Nanobody variants against a LytR/AlgR family response regulator

The target is a LytR/AlgR family response regulator transcription factor from Bacteroidota.

Target sequence: MIRINLNEISYIESLSDYLKIHTSSNPVVIRETISNIEKELPDSKFIRTHRSFIVSLAALESYTNEYLEVKGKAIPISRSYKSSVLEKLEKWSVQ

Starting nanobody, numbered sequentially rather than by an antibody scheme: QVQLQESGGGLVQAGGSLRLSCAASGNSFGLFAHGWYRQAPGKEREFVAAIDTDGDPIYADSVKGRFTISRDNAKNTVYLQMNSLKPEDTAVYYCASENKEYWGQGTQVTVSS

A model of the two together, with the target as the first chain:
Amino acid sequence: MIRINLNEISYIESLSDYLKIHTSSNPVVIRETISNIEKELPDSKFIRTHRSFIVSLAALESYTNEYLEVKGKAIPISRSYKSSVLEKLEKWSVQ
Amino acid sequence: QVQLQESGGGLVQAGGSLRLSCAASGNSFGLFAHGWYRQAPGKEREFVAAIDTDGDPIYADSVKGRFTISRDNAKNTVYLQMNSLKPEDTAVYYCASENKEYWGQGTQVTVSS
Repeated sequence: MIRINLNEISYIESLSDYLKIHTSSNPVVIRETISNIEKELPDSKFIRTHRSFIVSLAALESYTNEYLEVKGKAIPISRSYKSSVLEKLEKWSVQ
Repeated sequence: QVQLQESGGGLVQAGGSLRLSCAASGNSFGLFAHGWYRQAPGKEREFVAAIDTDGDPIYADSVKGRFTISRDNAKNTVYLQMNSLKPEDTAVYYCASENKEYWGQGTQVTVSS
């Protein structure tokens, strides 16, 4: 059994039938849908940017209208998620 | 907005090898994980292998050690090297991208005994 500290999660990547959970240490791979894991994550700390990605706001380095930067990676923002993402990120930038 | 095109399928004897390719259109290929699924007649489509954005693979137990997934981001292409093929591997193989949002048309792999 593997427990994952939410404070260590940087982003979650969909990998077909699996999710790769990127952390400050080793990544964790679980068999789960991204929609199901989204329900278990605090909305105040995580943001769904794409059908393939969830990002921890604590790990966010920068953003544009098209992507978030986390751990030096560009995480895309899809059209269907763009308005909710940009609204949430405006609050993040005000601190 | 992404088109996926599989190639490399065919007829091969048991114990043989085939390499499947999946070419993707668009300029976002490197931002996503990609995978292979297969579907035998009368069965549900099943997971075969996936490769994440860092190039780290995951395999179904039934193919582990025999199949190798890889990606070439410069060519927008995912590969599936299939070795030690068995009749049970006979199926249509599908390439998938962006959390199964996009699928190719499929390529037939037939392994004769």

All structures and binding outcomes here are computational predictions, and none has been measured.

1. The binder's CDR3 changes E98G and K100Q replace Glu98, which grazes target His50, Arg51 and Ser52, and Lys100, which forms a salt bridge with target Asp17. Does this variant improve predicted binding over the starting design? No, it declines, and the starting design remains the parent sequence, the best so far. No reliable pose emerges. Losing the salt bridge may be costly in this setting, though the two changes cannot be separated.

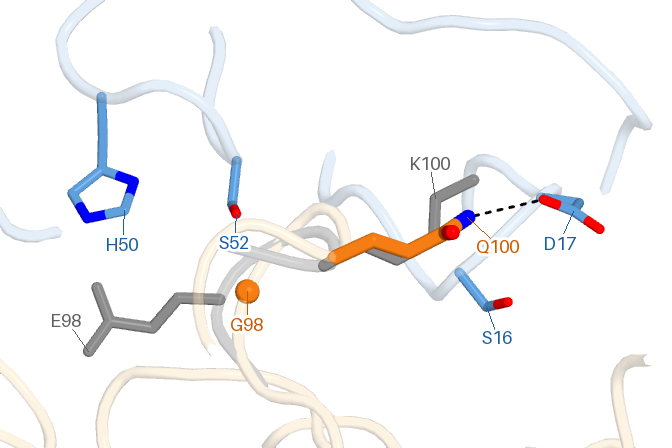
E98G and K100Q, with old side chains in gray, new ones in orange, and target Ser16, Asp17, His50 and Ser52 in blue. Here and below, any dashes link polar atoms that lie close in one sampled model; the text counts only contacts that most of the models share.

2. Is binding gained or reduced with E98G and K100G, which strip away both the lightly touching glutamate and the lysine paired with target Asp17? Reduced, by prediction, and the binder's placement is uncertain. Besides removing the charge pair, two glycines may leave CDR3 too flexible.

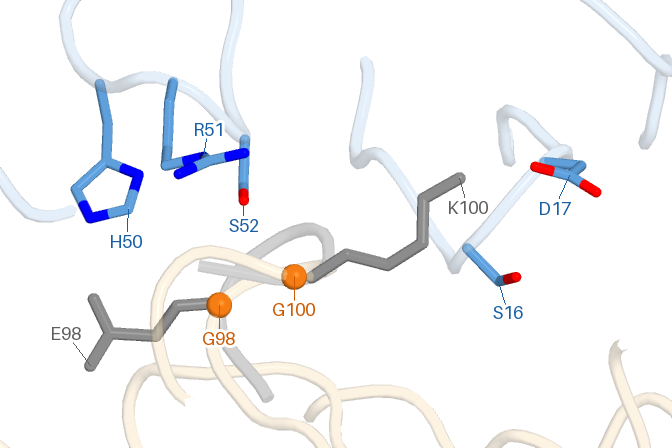
E98G and K100G beside target Ser16, Asp17, His50, Arg51 and Ser52.

3. Binder Thr53 in CDR2 hydrogen-bonds to target Glu13 and Lys73, while binder Asn99 in CDR3 bonds to target Ser14 and the Arg51 backbone. Could T53K and N99S give the binder a tighter hold? No, the predicted hold is looser, with no dependable pose. A lysine may be repelled by target Lys73, and serine may be too short to reach asparagine's partners.

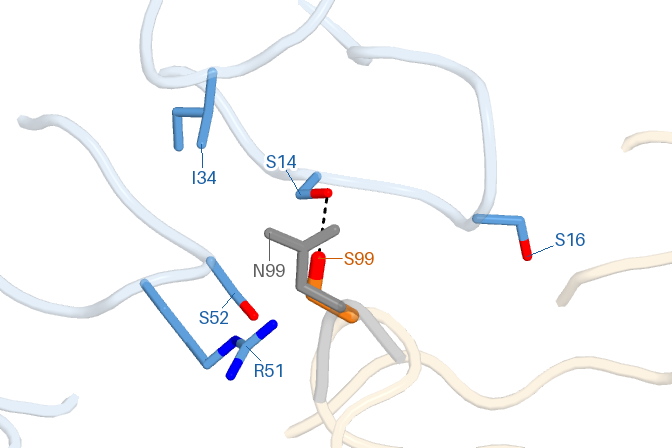
N99S with target Ser14, Ser16, Ile34, Arg51 and Ser52.

4. Binder Thr53 also rests against target Glu13, and its neighbor Asp54 forms a salt bridge with target Lys73. Are T53S and D54H bad news for binding? Yes, the prediction is bad news, and the new contacts are unresolved. Serine keeps the hydroxyl but lacks threonine's methyl group, while histidine gives up the negative charge. Either loss could matter.

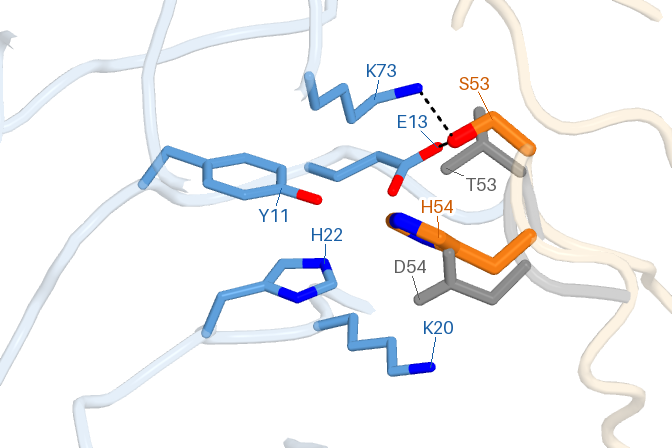
T53S and D54H near target Tyr11, Glu13, Lys20, His22 and Lys73.

5. Binder Phe32 in CDR1 lies against target His50, Ser52, Phe53 and Pro76. Does F32L, together with D54Q at the salt bridge to target Lys73, improve on the parent sequence? No, computed binding declines, and no clear binding arrangement appears. Leucine may fit this ring-rich patch less well than a flat aromatic side chain, although the lost charge could also be responsible.

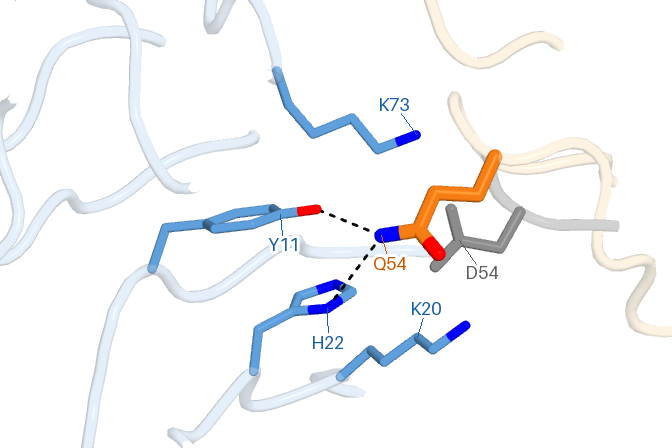
D54Q with target Tyr11, Lys20, His22 and Lys73.

6. Binder Ser28 in CDR1 makes no lasting contact with the target. Is binding gained or reduced with S28T? Neither; predicted binding is about unchanged, and the parent sequence stays. Threonine finds no steady partner either, so its extra methyl group probably has nothing to engage.

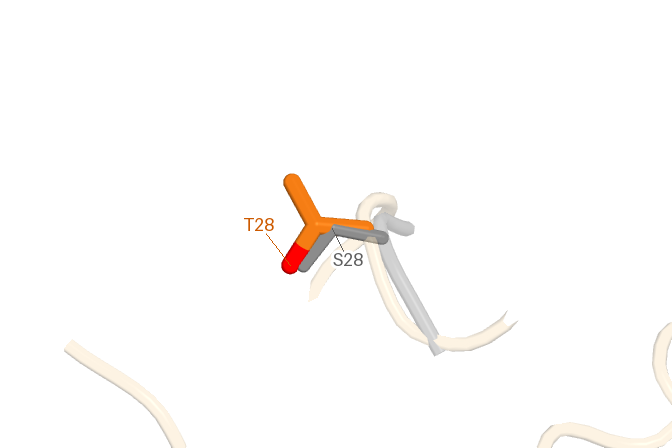
S28T, with no target residue near enough to be drawn.

7. Binder Ile51 in CDR2 only brushes target Leu15. Could I51R tighten the hold? No, the modelled hold is looser, and the binder has no well-defined position. So slight a contact does not explain the decline. This position usually faces a nanobody's core, where a long, charged arginine might disturb the support for CDR2.

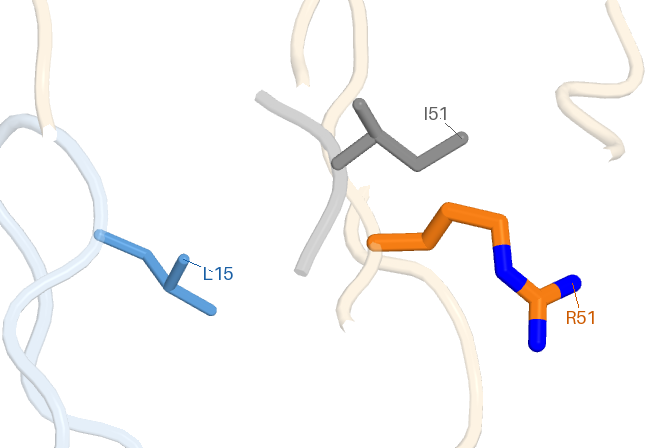
I51R beside target Leu15.

8. In CDR2, binder Asp52 touches target Leu15 and pairs with target Lys20, but sits near the like charge of target Glu13. Binder Ile58 leans on target Leu15 and Tyr18. Are D52I and I58L bad news for binding? Yes, it is predicted to weaken, and no trustworthy pose results. Isoleucine at 52 may surrender the salt bridge without adding enough packing in return, or leucine's different branching may fit poorly at 58.

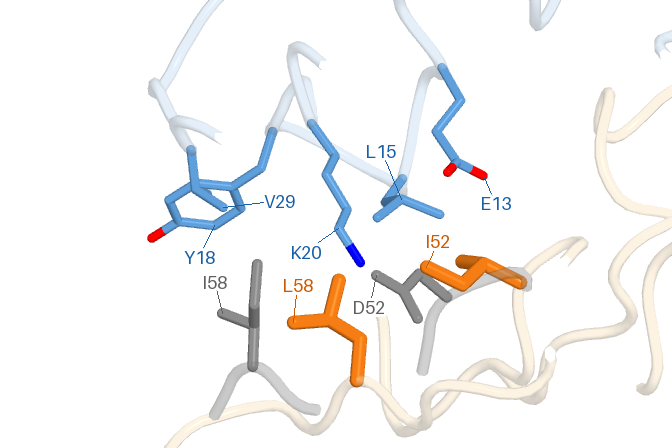
D52I and I58L among target Glu13, Leu15, Tyr18, Lys20 and Val29.

9. Binder Ala33 in CDR1 sits against target Leu15, and binder Asp56 in CDR2 forms a salt bridge with target Lys20. Does the variant with A33V and D56W bind better than the parent sequence? No, predicted binding declines, and its contacts cannot be read reliably. Valine may crowd a snug spot, while tryptophan replaces a complementary charge with bulk.

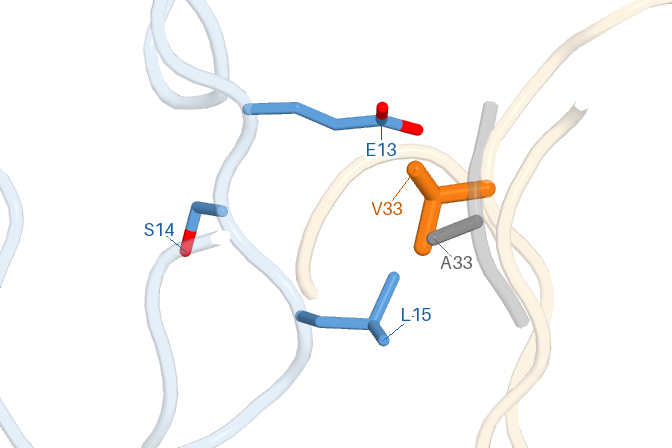
A33V next to target Glu13, Ser14 and Leu15.

10. D52W replaces the binder aspartate lying by target Glu13, Leu15 and Lys20, and E98G removes the glutamate that skims target His50, Arg51 and Ser52. Is binding gained or reduced? Gained, in the prediction, and this variant becomes the parent sequence. Trp52 spreads across target Glu13, Ser14, Leu15, Tyr18, Leu19 and Lys20, while Gly98 just reaches target Ser52. Binder Asn99 gains a hydrogen bond to the target's Ser16 backbone. In exchange, binder Phe32 loses contact with target Ser52, binder Tyr37 its hydrogen bond to target Asp17, and binder Asp54 its salt bridge to target Lys73. The broad indole ring plausibly repays these losses by covering the target's strands and ending the repulsion from its Glu13, but the gain belongs to both changes together.

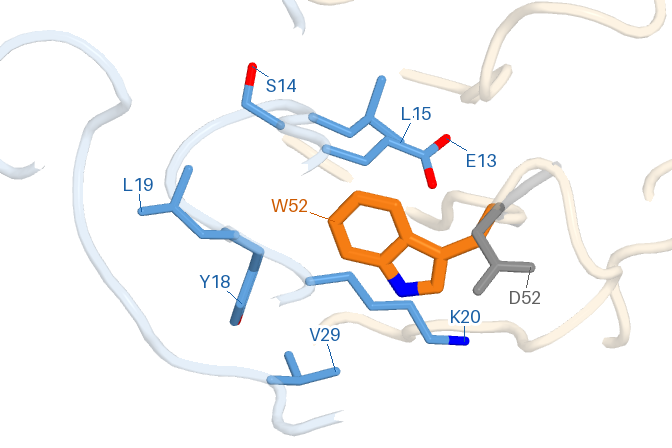
D52W with target Glu13, Ser14, Leu15, Tyr18, Leu19, Lys20 and Val29.

11. In the new parent sequence, binder Lys100 only grazes target Arg51. Could K100Q give a tighter hold? Yes, a far tighter predicted hold, and the change is carried forward. Gln100 hydrogen-bonds through its backbone to target Arg51, binder Tyr37 regains its bond to target Asp17, and binder Trp52 and Ile58 reach target Val29. Binder Ala50 and Ile58 lose their packing with target Leu15 and Tyr18 respectively, and binder Asn99 loses its bond to target Ser14. With the lysine no longer in a salt bridge, removing its positive charge probably lets CDR3 settle beside the target's arginine. The same change was part of variant 1, which lacked Trp52, so its value appears to depend on the surrounding interface.

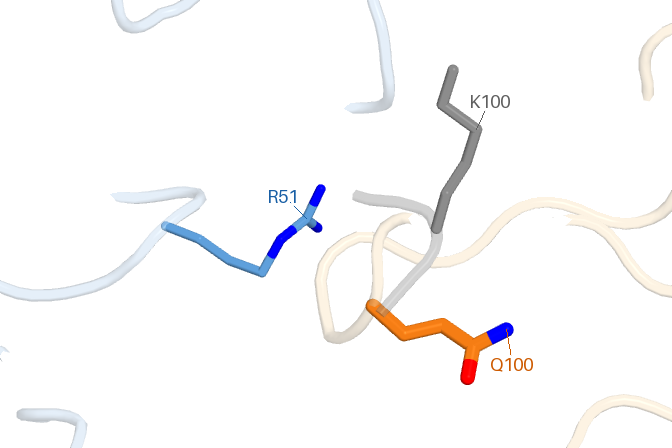
K100Q beside target Arg51.

12. In CDR1, binder Leu31 lightly touches target Phe53, Ala74 and Pro76, and binder Phe32 nestles against target His50, Phe53 and Pro76. Are L31I and F32P bad news for binding? Yes, very bad news, as predicted binding falls sharply. Neither new residue keeps a steady contact, and the binder shifts. Its Phe47, Ala50 and Ile58 pick up contacts with target Ser16, Leu15 and Tyr18, but its Tyr37 lets go of target Ser16 and Asp17, and its Ile58 leaves target Val29. Proline removes the aromatic ring and may bend the loop, though L31I could contribute too.

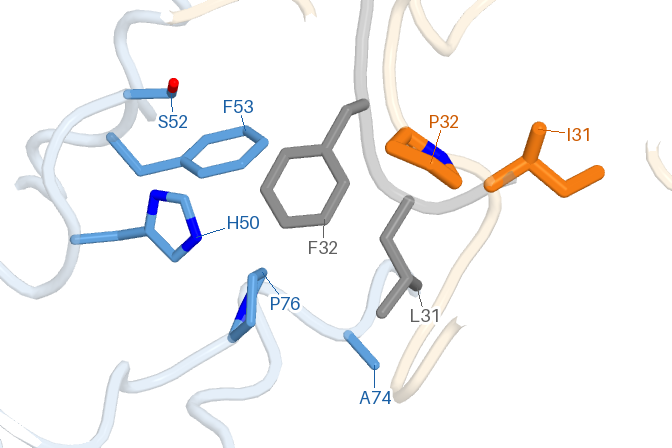
L31I and F32P with target His50, Ser52, Phe53, Ala74 and Pro76.

13. Binder Gly35 in CDR1 lies just within reach of target Leu15, and binder Thr53 hydrogen-bonds to target Glu13 and Lys73. Do G35D and T53A improve binding over the parent sequence? No, computed binding declines steeply. Ala53 keeps only the backbone bond to target Glu13, and Asp35 hardly meets target Leu15. Binder Leu31 and Ala50 gain some packing, but binder Tyr37 loses target Ser16 and Asp17, and binder Phe47 loses target Tyr18. The missing hydroxyl and a charge placed beside a hydrophobic leucine are both plausible causes.

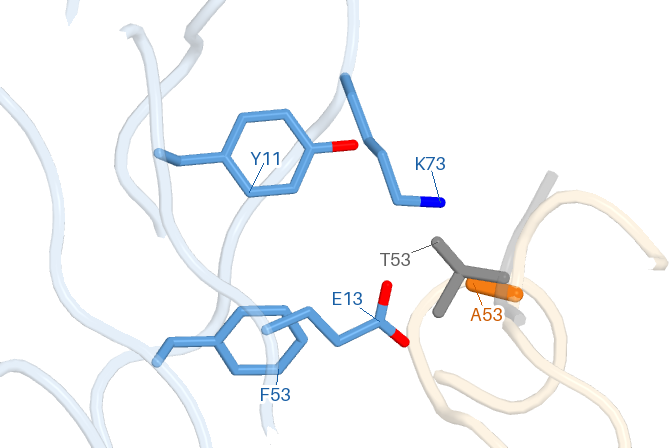
T53A near target Tyr11, Glu13, Phe53 and Lys73.

14. Binder Ile58 now rests on target Val29, while binder Asn99 has only glancing contact with target His50 and Arg51. Is binding gained or reduced with I58F and N99Q? Gained, as modelled, and both changes join the parent sequence. Phe58 contacts target Tyr18 as well as Val29, Gln99 merely brushes target Arg51, and binder Tyr37 adds a hydrogen bond to the target's Leu15 backbone. A larger ring spanning the tyrosine and valine seems the likelier explanation, but neither change is tested alone.

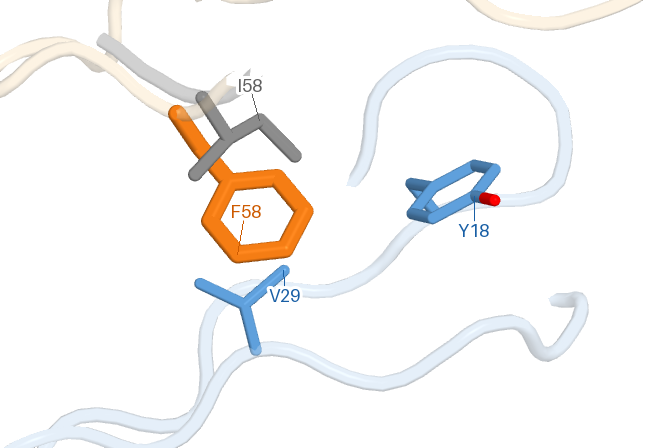
I58F with target Tyr18 and Val29.

15. Binder Trp52 covers the target's strands from Glu13 across to Val29, and binder Phe58 meets target Tyr18 and Val29. Could W52D and F58K strengthen the hold? No, the predicted hold is far looser, with no credible pose. Replacing both rings with charged side chains probably dismantles the packing over this patch, and aspartate would restore a negative charge near target Glu13.

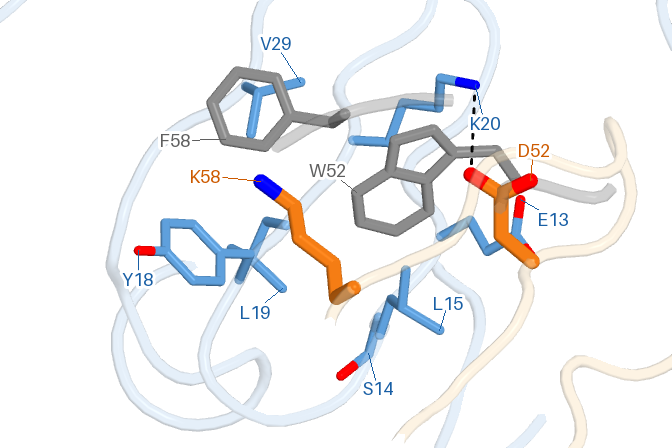
W52D and F58K among target Glu13, Ser14, Leu15, Tyr18, Leu19, Lys20 and Val29.

16. Binder Leu31 skims target Phe53, Ala74 and Pro76, and binder Gly35 skims target Leu15. Are L31K and G35R bad news for binding? Yes, it is expected to be far weaker, and the binder cannot be placed with confidence. Both changes bring long, charged side chains toward nonpolar surfaces, and arginine may not fit where glycine sat.

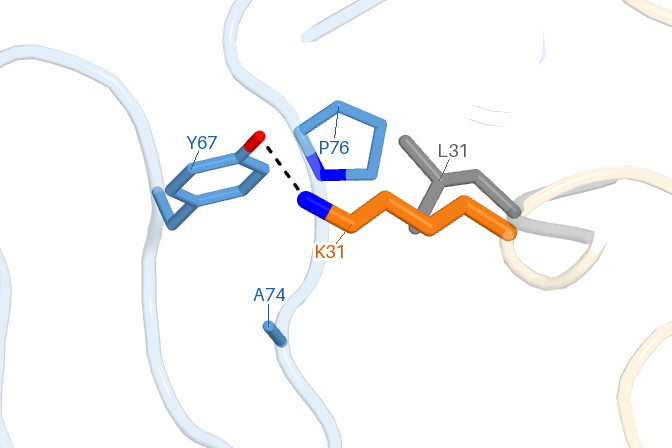
L31K near target Tyr67, Ala74 and Pro76.

17. Binder His34 in CDR1 makes marginal contact with target Leu15. Does H34M improve binding over the parent sequence? No, predicted binding is on a par, so the change is not kept. Methionine touches the same leucine just as lightly, suggesting that this side chain adds little to the interface.

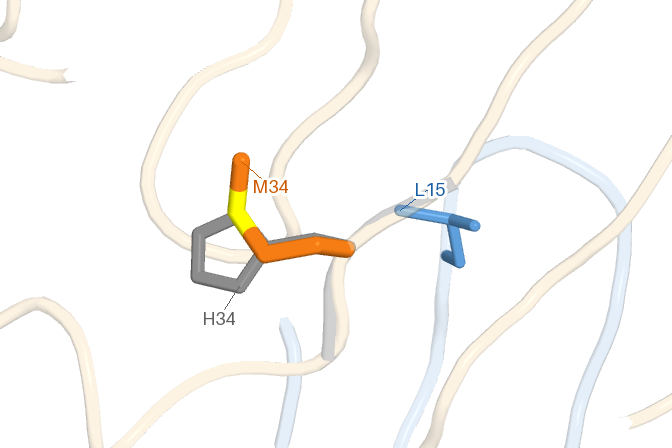
H34M beside target Leu15.

The best design is variant 14, which carries D52W, I58F, E98G, N99Q and K100Q. Its interface is modelled with confidence, and it is predicted to bind far better than the starting nanobody.

Final sequence: QVQLQESGGGLVQAGGSLRLSCAASGNSFGLFAHGWYRQAPGKEREFVAAIWTDGDPFYADSVKGRFTISRDNAKNTVYLQMNSLKPEDTAVYYCASGQQEYWGQGTQVTVSS

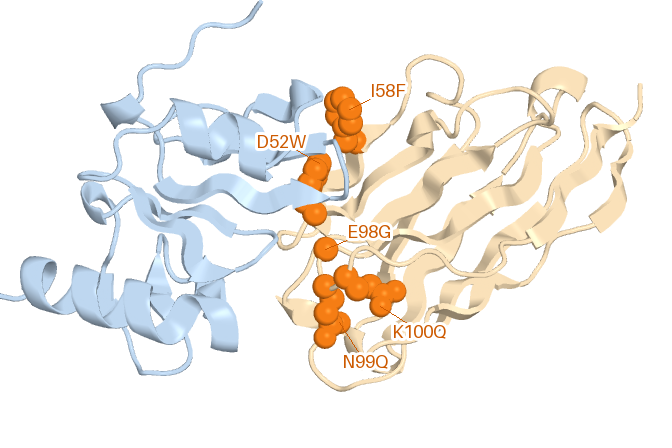
The whole final complex, with the target in pale blue, the binder in pale orange and the side chains that differ from the start as orange spheres.

The predictions favor a binder that lays aromatic side chains over the target's strands. Binder Trp52 covers the surface around target Leu15, Tyr18 and Lys20, binder Phe58 spans target Tyr18 and Val29, and binder Phe32 meets target His50, Phe53 and Pro76. The binder's framework contributes as well, with Phe47 against target Tyr18 and Tyr37 bonding to target Asp17 and the Leu15 backbone. The binder's small Ala33 and Ala96 fit against target Leu15.

Around this packing, the favored design places matching polar groups. Binder Thr53 hydrogen-bonds to target Glu13 and Lys73, and binder Asp54 and Asp56 both end up paired with target Lys20. In CDR3, the Gly98 backbone bonds to target Arg51 and Ser52, while the backbone of the neutral Gln100 bonds to that arginine and binder Glu101 rests against it.

The predictions argue against lysine at binder position 100 once Trp52 and Gly98 are present, and against arginine at 51. Paired changes, whose individual effects are less certain, also warn against charges at 31 and 35, replacing Thr53 or the aspartates at 54 and 56, and giving up the rings at 32, 52 and 58.